# Reading a nanobody interface with a STY0301 family protein

Target, a STY0301 family protein: MKTFLFCAFLLALSTGCAAMQPIDCPATLAVTSAASPPGDWQVVTPTGTRSLDRVGFYSGPPSEQVSLAPDSTVEGGGKSLDVWTFSPSTDEPLWVACFYVGTTLFIAKPMPHGMKRCSVNYATTRSGSRLRLAEAHCQ

Starting nanobody: QVQLVESGGGLVQPRGSLRLSCAASGFLSNIDTVSWYRQAPGKEREMVSTIIIRRDTTNYSDSVKGRFTISRDNAKNTVYLHMNSLKPEDTAVYYCNAYYRGYGPWGQGTQVTVSS

Folding the sequences together gives this model.
Amino acid sequence: MKTFLFCAFLLALSTGCAAMQPIDCPATLAVTSAASPPGDWQVVTPTGTRSLDRVGFYSGPPSEQVSLAPDSTVEGGGKSLDVWTFSPSTDEPLWVACFYVGTTLFIAKPMPHGMKRCSVNYATTRSGSRLRLAEAHCQ
Amino acid sequence: QVQLVESGGGLVQPRGSLRLSCAASGFLSNIDTVSWYRQAPGKEREMVSTIIIRRDTTNYSDSVKGRFTISRDNAKNTVYLHMNSLKPEDTAVYYCNAYYRGYGPWGQGTQVTVSS
Repeated sequence: MKTFLFCAFLLALSTGCAAMQPIDCPATLAVTSAASPPGDWQVVTPTGTRSLDRVGFYSGPPSEQVSLAPDSTVEGGGKSLDVWTFSPSTDEPLWVACFYVGTTLFIAKPMPHGMKRCSVNYATTRSGSRLRLAEAHCQ
Repeated sequence: QVQLVESGGGLVQPRGSLRLSCAASGFLSNIDTVSWYRQAPGKEREMVSTIIIRRDTTNYSDSVKGRFTISRDNAKNTVYLHMNSLKPEDTAVYYCNAYYRGYGPWGQGTQVTVSS
């Protein structure tokens, strides 16, 4: 990952600003599904590629089911912004989770230590419903 | 799908008390966190109190710590916000939010008005 810091240009990478890290959730996920239908019903498998829908954060592996609600939400102007502020002593190890349209499957991985704040921005309808993820980053 | 119904808002005098209820029409045990948020006009919606269901741990914002208490009743599938020592600056629409797998839709909220 290339990171540009423009705060202390002579020693920018060692003495400058904290870099904002984009969340690297894949924009699409190839999903395979299986079912064991009864009797003579047949499985019909639709297309397996799903678009990224939401980003969330967990304290510990998602199997422990401690998803972290955002500390604040700002809505307006066709946008919805969720903001998290993390406590390293309480919330780590942090995991990022990526959720996809039309499936309950999701992917997750541990985040680097020391992440303090994440934000996730969504485009919204005029009524405020979320349409798509616009950007997400942490620092 | 889990539906949440907030209730218990109203007009109250300063230093008064109020209990908000958040009744879930679904499996509360399948929810990771239940939180109360509030939004005053022109402000962002901010978390006031939260309970992590699996850990049975509670947190409060600094602005309400010592005055508000979040609790739950598993038999009634309900989460409460007990608000004491109310101030005019507590005037807001209060929202209950059930957060689960990156999803936490908003209801209509319940208005709390503390007279000045």

The site centres on the target's stretch from Gln65 to Val74, part loop and part strand, with target Arg54 and Phe99 nearby. The nanobody meets it with its framework and all three CDR loops. Numbering is sequential along each chain rather than by an antibody scheme, and residues are the binder's unless assigned to the target.

Every structure is a model, and every verdict on binding comes from a computed interface score, not a measurement. Each mutant is compared with the template, the best design so far.

## p.Gly102Ala/p.Tyr103Gln

In CDR3, Gly102 hydrogen-bonds through its backbone to target Arg54, and Tyr103 rests against that arginine. What do alanine and glutamine do here?

Prediction: Binding is expected to be stronger, and this mutant becomes the template. Ala102 trades the bond for contact with target Phe99, Gln103 still meets target Arg54, and Asp32 loses its bond to target Ser67. A methyl against an aromatic ring may explain the gain.

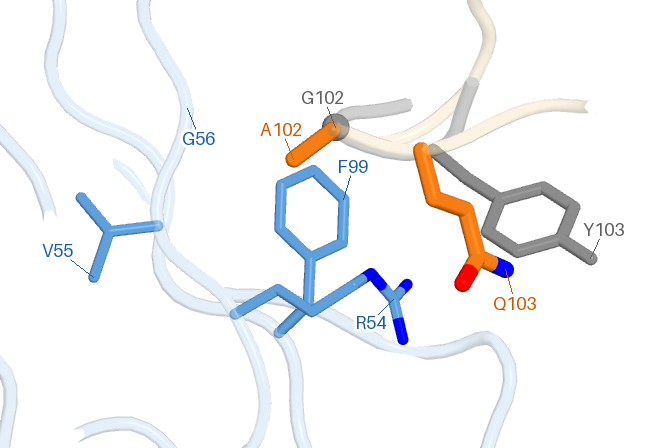
p.Gly102Ala/p.Tyr103Gln near target Arg54 and Phe99, with old side chains gray, new ones orange and target residues blue. Here and below, any dashes link polar atoms that lie close in one sampled model; only those that persist from model to model count as bonds in the text.

## p.Ser35Val/p.Tyr99Ser

Ser35 in CDR1 grazes target Ala69, while Tyr99 in CDR3 lies along target Ser67 to Pro70. How does a valine and serine pairing fare?

Prediction: Binding is predicted to be far weaker. No reliable pose emerges, plausibly because serine cannot cover the loop as a ring does.

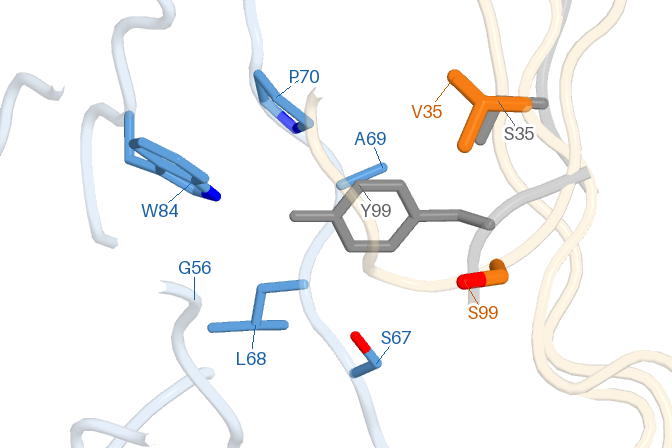
p.Ser35Val/p.Tyr99Ser overlaid on the template's pose, near target Ser67 to Pro70.

## p.Asp32His/p.Arg54Asn

Asp32 in CDR1 touches target Ser67, and the binder's Arg54 in CDR2 hydrogen-bonds to target Gln65. Can histidine and asparagine serve instead?

Prediction: The pair is expected to reduce affinity sharply. The model cannot place the binder confidently; asparagine may be too short to reach target Gln65.

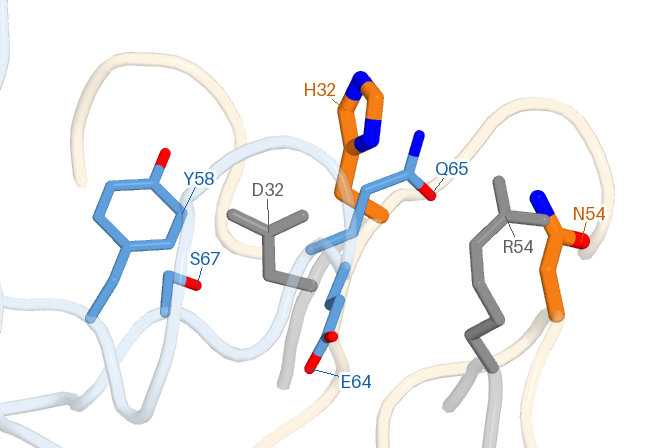
p.Asp32His/p.Arg54Asn near target Gln65 and Ser67.

## p.Thr33Lys/p.Arg101Gln

Thr33 in CDR1 brushes target Ser67 and Ala69. Arg101 in CDR3 contacts target Phe99 and Phe106 and hydrogen-bonds with target Arg54 and Thr104. What if lysine and glutamine replace them?

Prediction: This mutant is far inferior by the score. Its pose is unresolved, so crowding by the long lysine is only a guess.

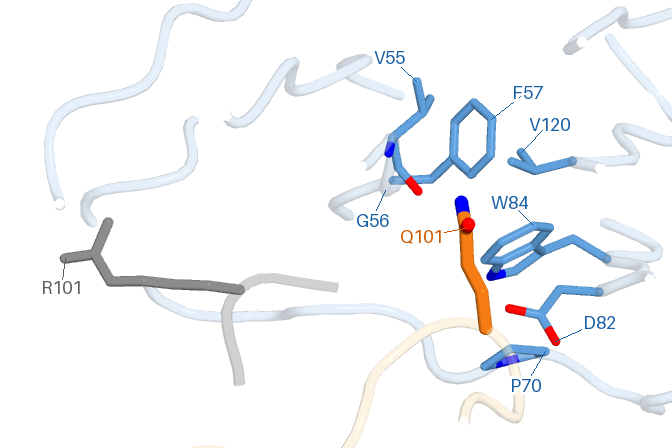
p.Arg101Gln superimposed on the template's pose, near target Val55, Gly56 and Trp84.

## p.Tyr99Trp/p.Arg101Met

Tyr99 covers target Ser67 to Pro70, and Arg101 leans on target Phe99 and Phe106. What follows from a larger ring and an uncharged chain?

Prediction: The substitutions are predicted to improve binding, and both enter the template. Trp99 lies against target Ser67, Ala69 and Pro70 and hydrogen-bonds to the backbone of target Leu68. Met101 keeps the backbone bond to target Arg54 and touches target Phe99 and Thr104. The indole's bond and methionine's nonpolar fit could each contribute.

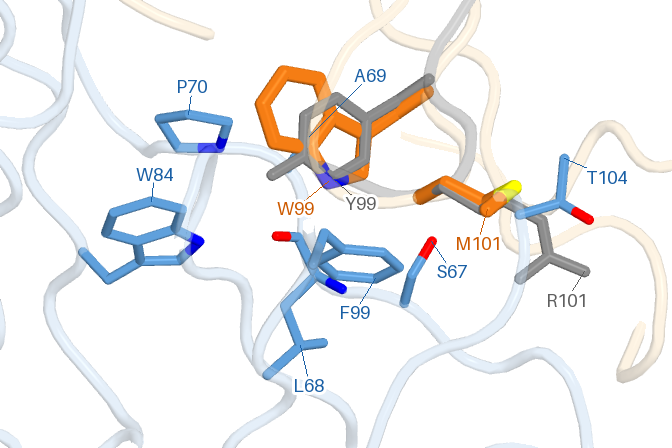
p.Tyr99Trp/p.Arg101Met near target Leu68, Pro70, Phe99 and Thr104.

## p.Thr33Val/p.Ala102Leu

Thr33 now hydrogen-bonds to the backbone of target Ser67, and Ala102 abuts target Phe99. How are two more hydrophobic side chains received?

Prediction: Modelled binding is much weaker. No dependable pose is found. Valine lacks threonine's hydroxyl and leucine may be too bulky, so either could be responsible.

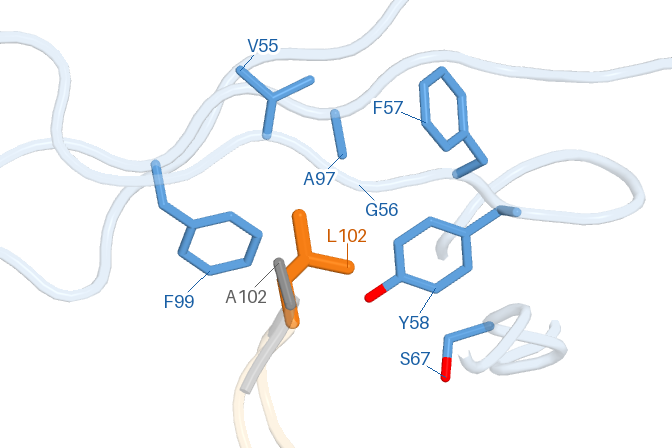
p.Ala102Leu near target Tyr58 and Phe99.

## p.Asp32Glu/p.Trp99Asn

Asp32 touches target Gln65 and again bonds to target Ser67, while Trp99 spans the adjoining loop residues. What happens when the acid lengthens and the ring becomes an amide?

Prediction: The pair is predicted to impair binding severely. The placement is uncertain, as with Ser99, suggesting that this position needs a broad ring.

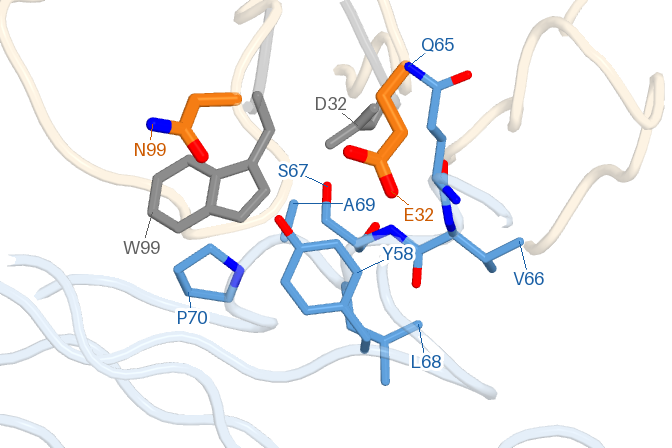
p.Asp32Glu/p.Trp99Asn laid over the template's pose, near target Gln65 to Pro70.

## p.Asp32Glu/p.Ile52Leu

Asp32 sits by target Gln65 and Ser67, and Ile52 in CDR2 rests on target Val66. How does glutamate fare with leucine as its partner?

Prediction: Affinity is expected to be enhanced, making this the template. Glu32 hydrogen-bonds to target Tyr58 as well as Ser67, probably thanks to its extra methylene. Leu52 stays on target Val66, and Arg55 gains bonds to target Ser59. This also points to Asn99 as the previous mutant's likelier problem.

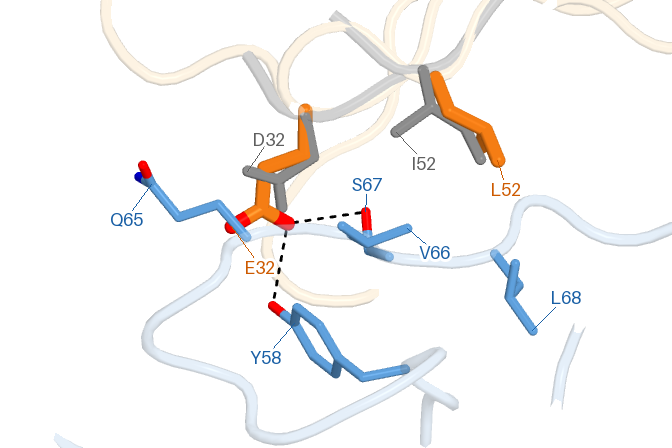
p.Asp32Glu/p.Ile52Leu near target Tyr58, Val66 and Ser67.

## p.Leu52Lys/p.Arg55Leu

Both CDR2 residues contact target Val66, and Arg55 also bonds to target Ser59. What if the positive charge moves from position 55 to 52?

Prediction: Predicted binding is weaker. Both newcomers still touch target Val66, but the bonds to target Ser59 vanish, as does Trp99's contact with target Ser67. Thr33 gains a bond to that serine, apparently too little compensation.

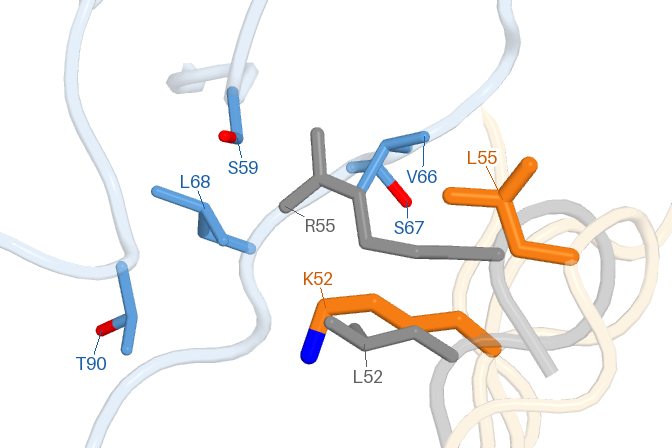
p.Leu52Lys/p.Arg55Leu near target Ser59 and Val66.

## p.Ser35Thr/p.Tyr100His

Ser35 only skims target Ala69, and Tyr100 in CDR3 only skims target Ser67. Do threonine and histidine make a difference at such peripheral positions?

Prediction: The mutant is inferior by the score. Thr35 remains marginal, His100 has no stable target contact, and Met101 picks up target Phe106. These contacts do not explain the decline.

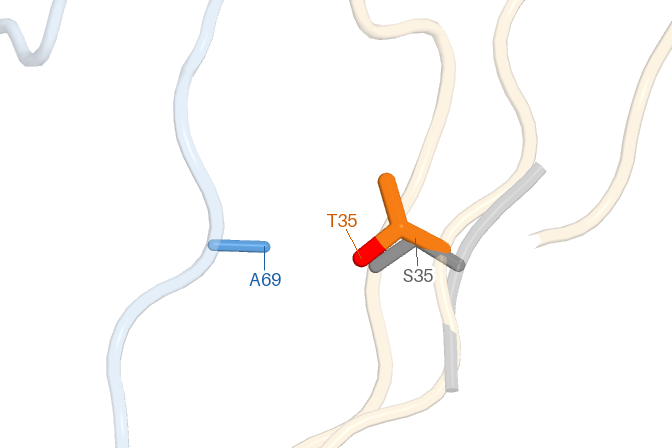
p.Ser35Thr beside target Ala69.

## p.Glu32Ser/p.Met101Asp

Glu32 bonds to target Tyr58 and Ser67. Met101 touches target Phe99 and Thr104, with its backbone bonded to target Arg54. How do shorter, polar residues compare?

Prediction: A large reduction in affinity is expected. Ser32 bonds to the backbone of target Gln65 but no longer reaches target Tyr58. Asp101 keeps the backbone bond, loses target Thr104 and sets a charge against target Phe99, probably a poor match. New Trp99 contacts with target Ser67 and Leu68 do not offset this.

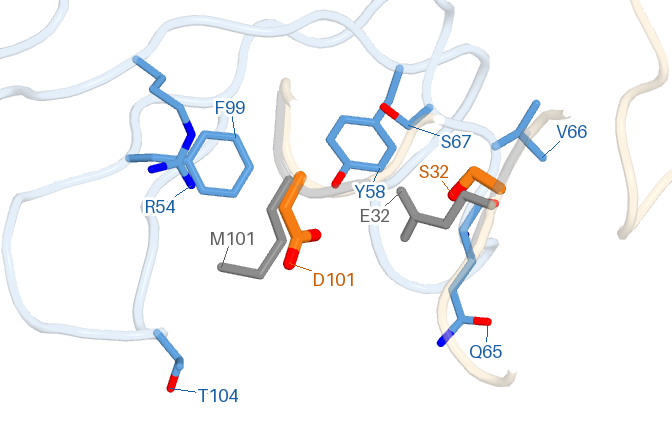
p.Glu32Ser/p.Met101Asp near target Arg54, Tyr58, Gln65 and Phe99.

## p.Thr33Asp/p.Arg55Trp

Thr33 bonds to the backbone of target Ser67, while Arg55 engages target Ser59 and Val66. What do aspartate and tryptophan offer?

Prediction: They are predicted to impair binding greatly. The model settles on no trustworthy pose. Tryptophan, like leucine, may be unable to reproduce arginine's bonds, though Asp33 could matter as much.

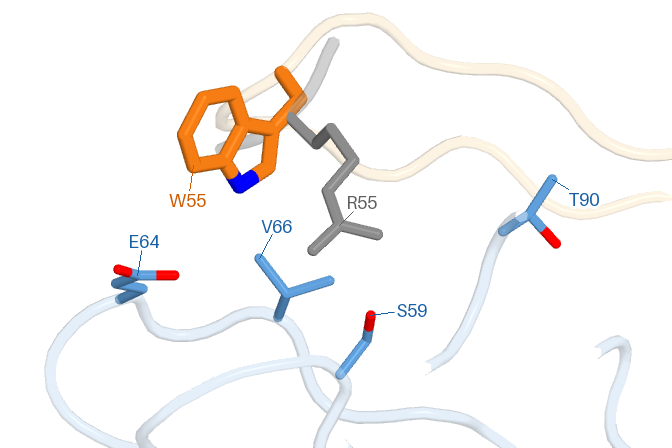
p.Arg55Trp overlaid on the template's pose, near target Ser59 and Val66.

## p.Thr33Tyr/p.Leu52Phe

Thr33 and Leu52 meet neighbouring target residues, Ser67 and Val66. What is the effect of an aromatic ring at each?

Prediction: Computed binding is far weaker. No convincing pose results, perhaps because the rings crowd the target loop.

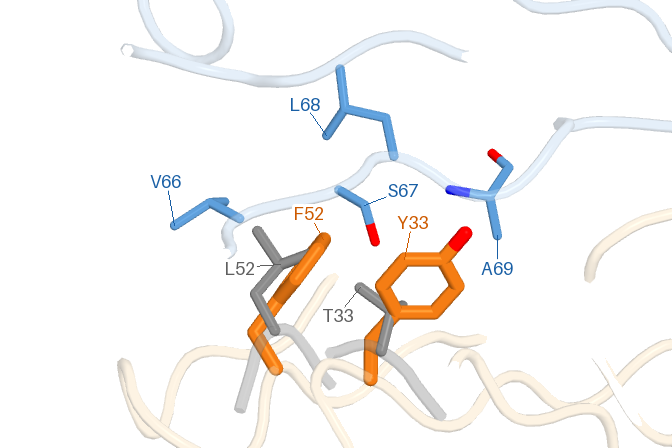
p.Thr33Tyr/p.Leu52Phe superimposed on the template's pose, near target Val66 to Ala69.

## p.Glu32Val/p.Leu52Ile

Glu32 contacts target Tyr58, Gln65 and Ser67, and Leu52 contacts target Val66. What if valine replaces the acid while isoleucine returns?

Prediction: The pair is expected to reduce affinity. Ile52 retains target Val66, but Val32 makes no lasting contact and Arg55 loses its bond to the backbone of target Ser59. Ile31 reaches target Gln65, and Trp99 exchanges target Ser67 for Trp84. The missing hydrogen bonds are the likely cost.

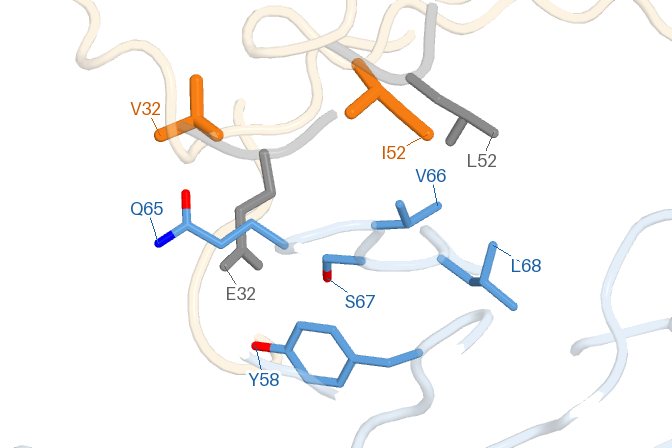
p.Glu32Val/p.Leu52Ile near target Tyr58, Val66 and Ser67.

## p.Glu32Ile/p.Leu52Ile

Again Glu32 starts bonded to target Tyr58 and Ser67, with Leu52 on target Val66. How does isoleucine at both positions compare with the template?

Prediction: It is inferior by the score. Ile32 holds no steady contact, while Ile52 stays on target Val66 and Ile31 meets target Gln65. Met47 loses target Ala69, and Trp99 loses target Ser67. Nonpolar bulk seems unable to replace glutamate's bonds.

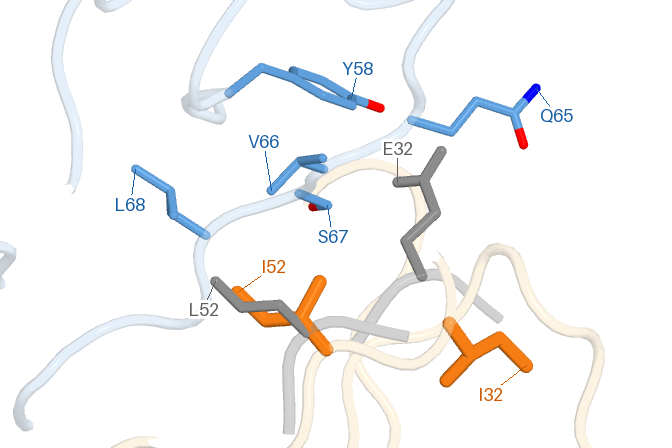
p.Glu32Ile/p.Leu52Ile near target Tyr58, Gln65 and Val66.

## What this target wants

The best design carries p.Asp32Glu/p.Ile52Leu/p.Tyr99Trp/p.Arg101Met/p.Gly102Ala/p.Tyr103Gln. Its predicted binding is far stronger than the starting nanobody's, with a confidently modelled interface.

Final sequence: QVQLVESGGGLVQPRGSLRLSCAASGFLSNIETVSWYRQAPGKEREMVSTILIRRDTTNYSDSVKGRFTISRDNAKNTVYLHMNSLKPEDTAVYYCNAWYMAQGPWGQGTQVTVSS

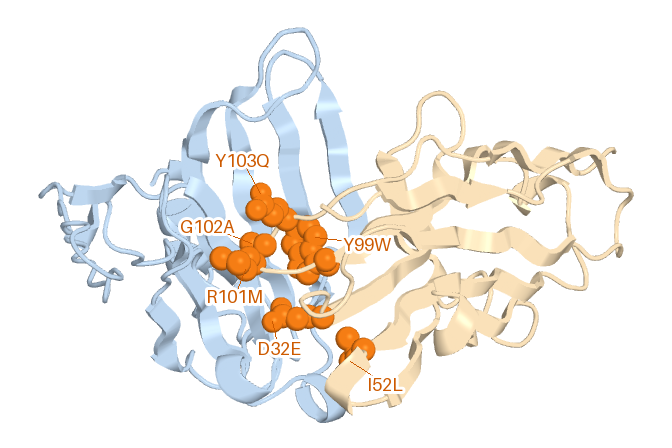
The final complex, with the target pale blue, the binder pale orange and side chains that differ from the start as orange spheres.

Because substitutions come in pairs, individual preferences are inferences. The predictions favor a large aromatic at binder position 99, over target Ser67 to Pro70, and a long acid at 32, reaching target Tyr58 and Ser67. Around target Phe99 they favor nonpolar Met101 and small Ala102, with Gln103 against target Arg54.

Leu52 suits target Val66, while Thr33, Arg54 and Arg55 supply hydrogen bonds to target Ser67, Gln65 and Ser59 respectively. The unaltered framework residues Tyr37, Glu44, Arg45 and Met47 hold target Ala69 to Val74, partly through backbone pairing.

The predictions argue against small polar residues at 99, nonpolar ones at 32, an acid at 101, extra bulk at 102 and giving up either CDR2 arginine. They also favor keeping Thr33, since every mutant that replaces it scores far lower.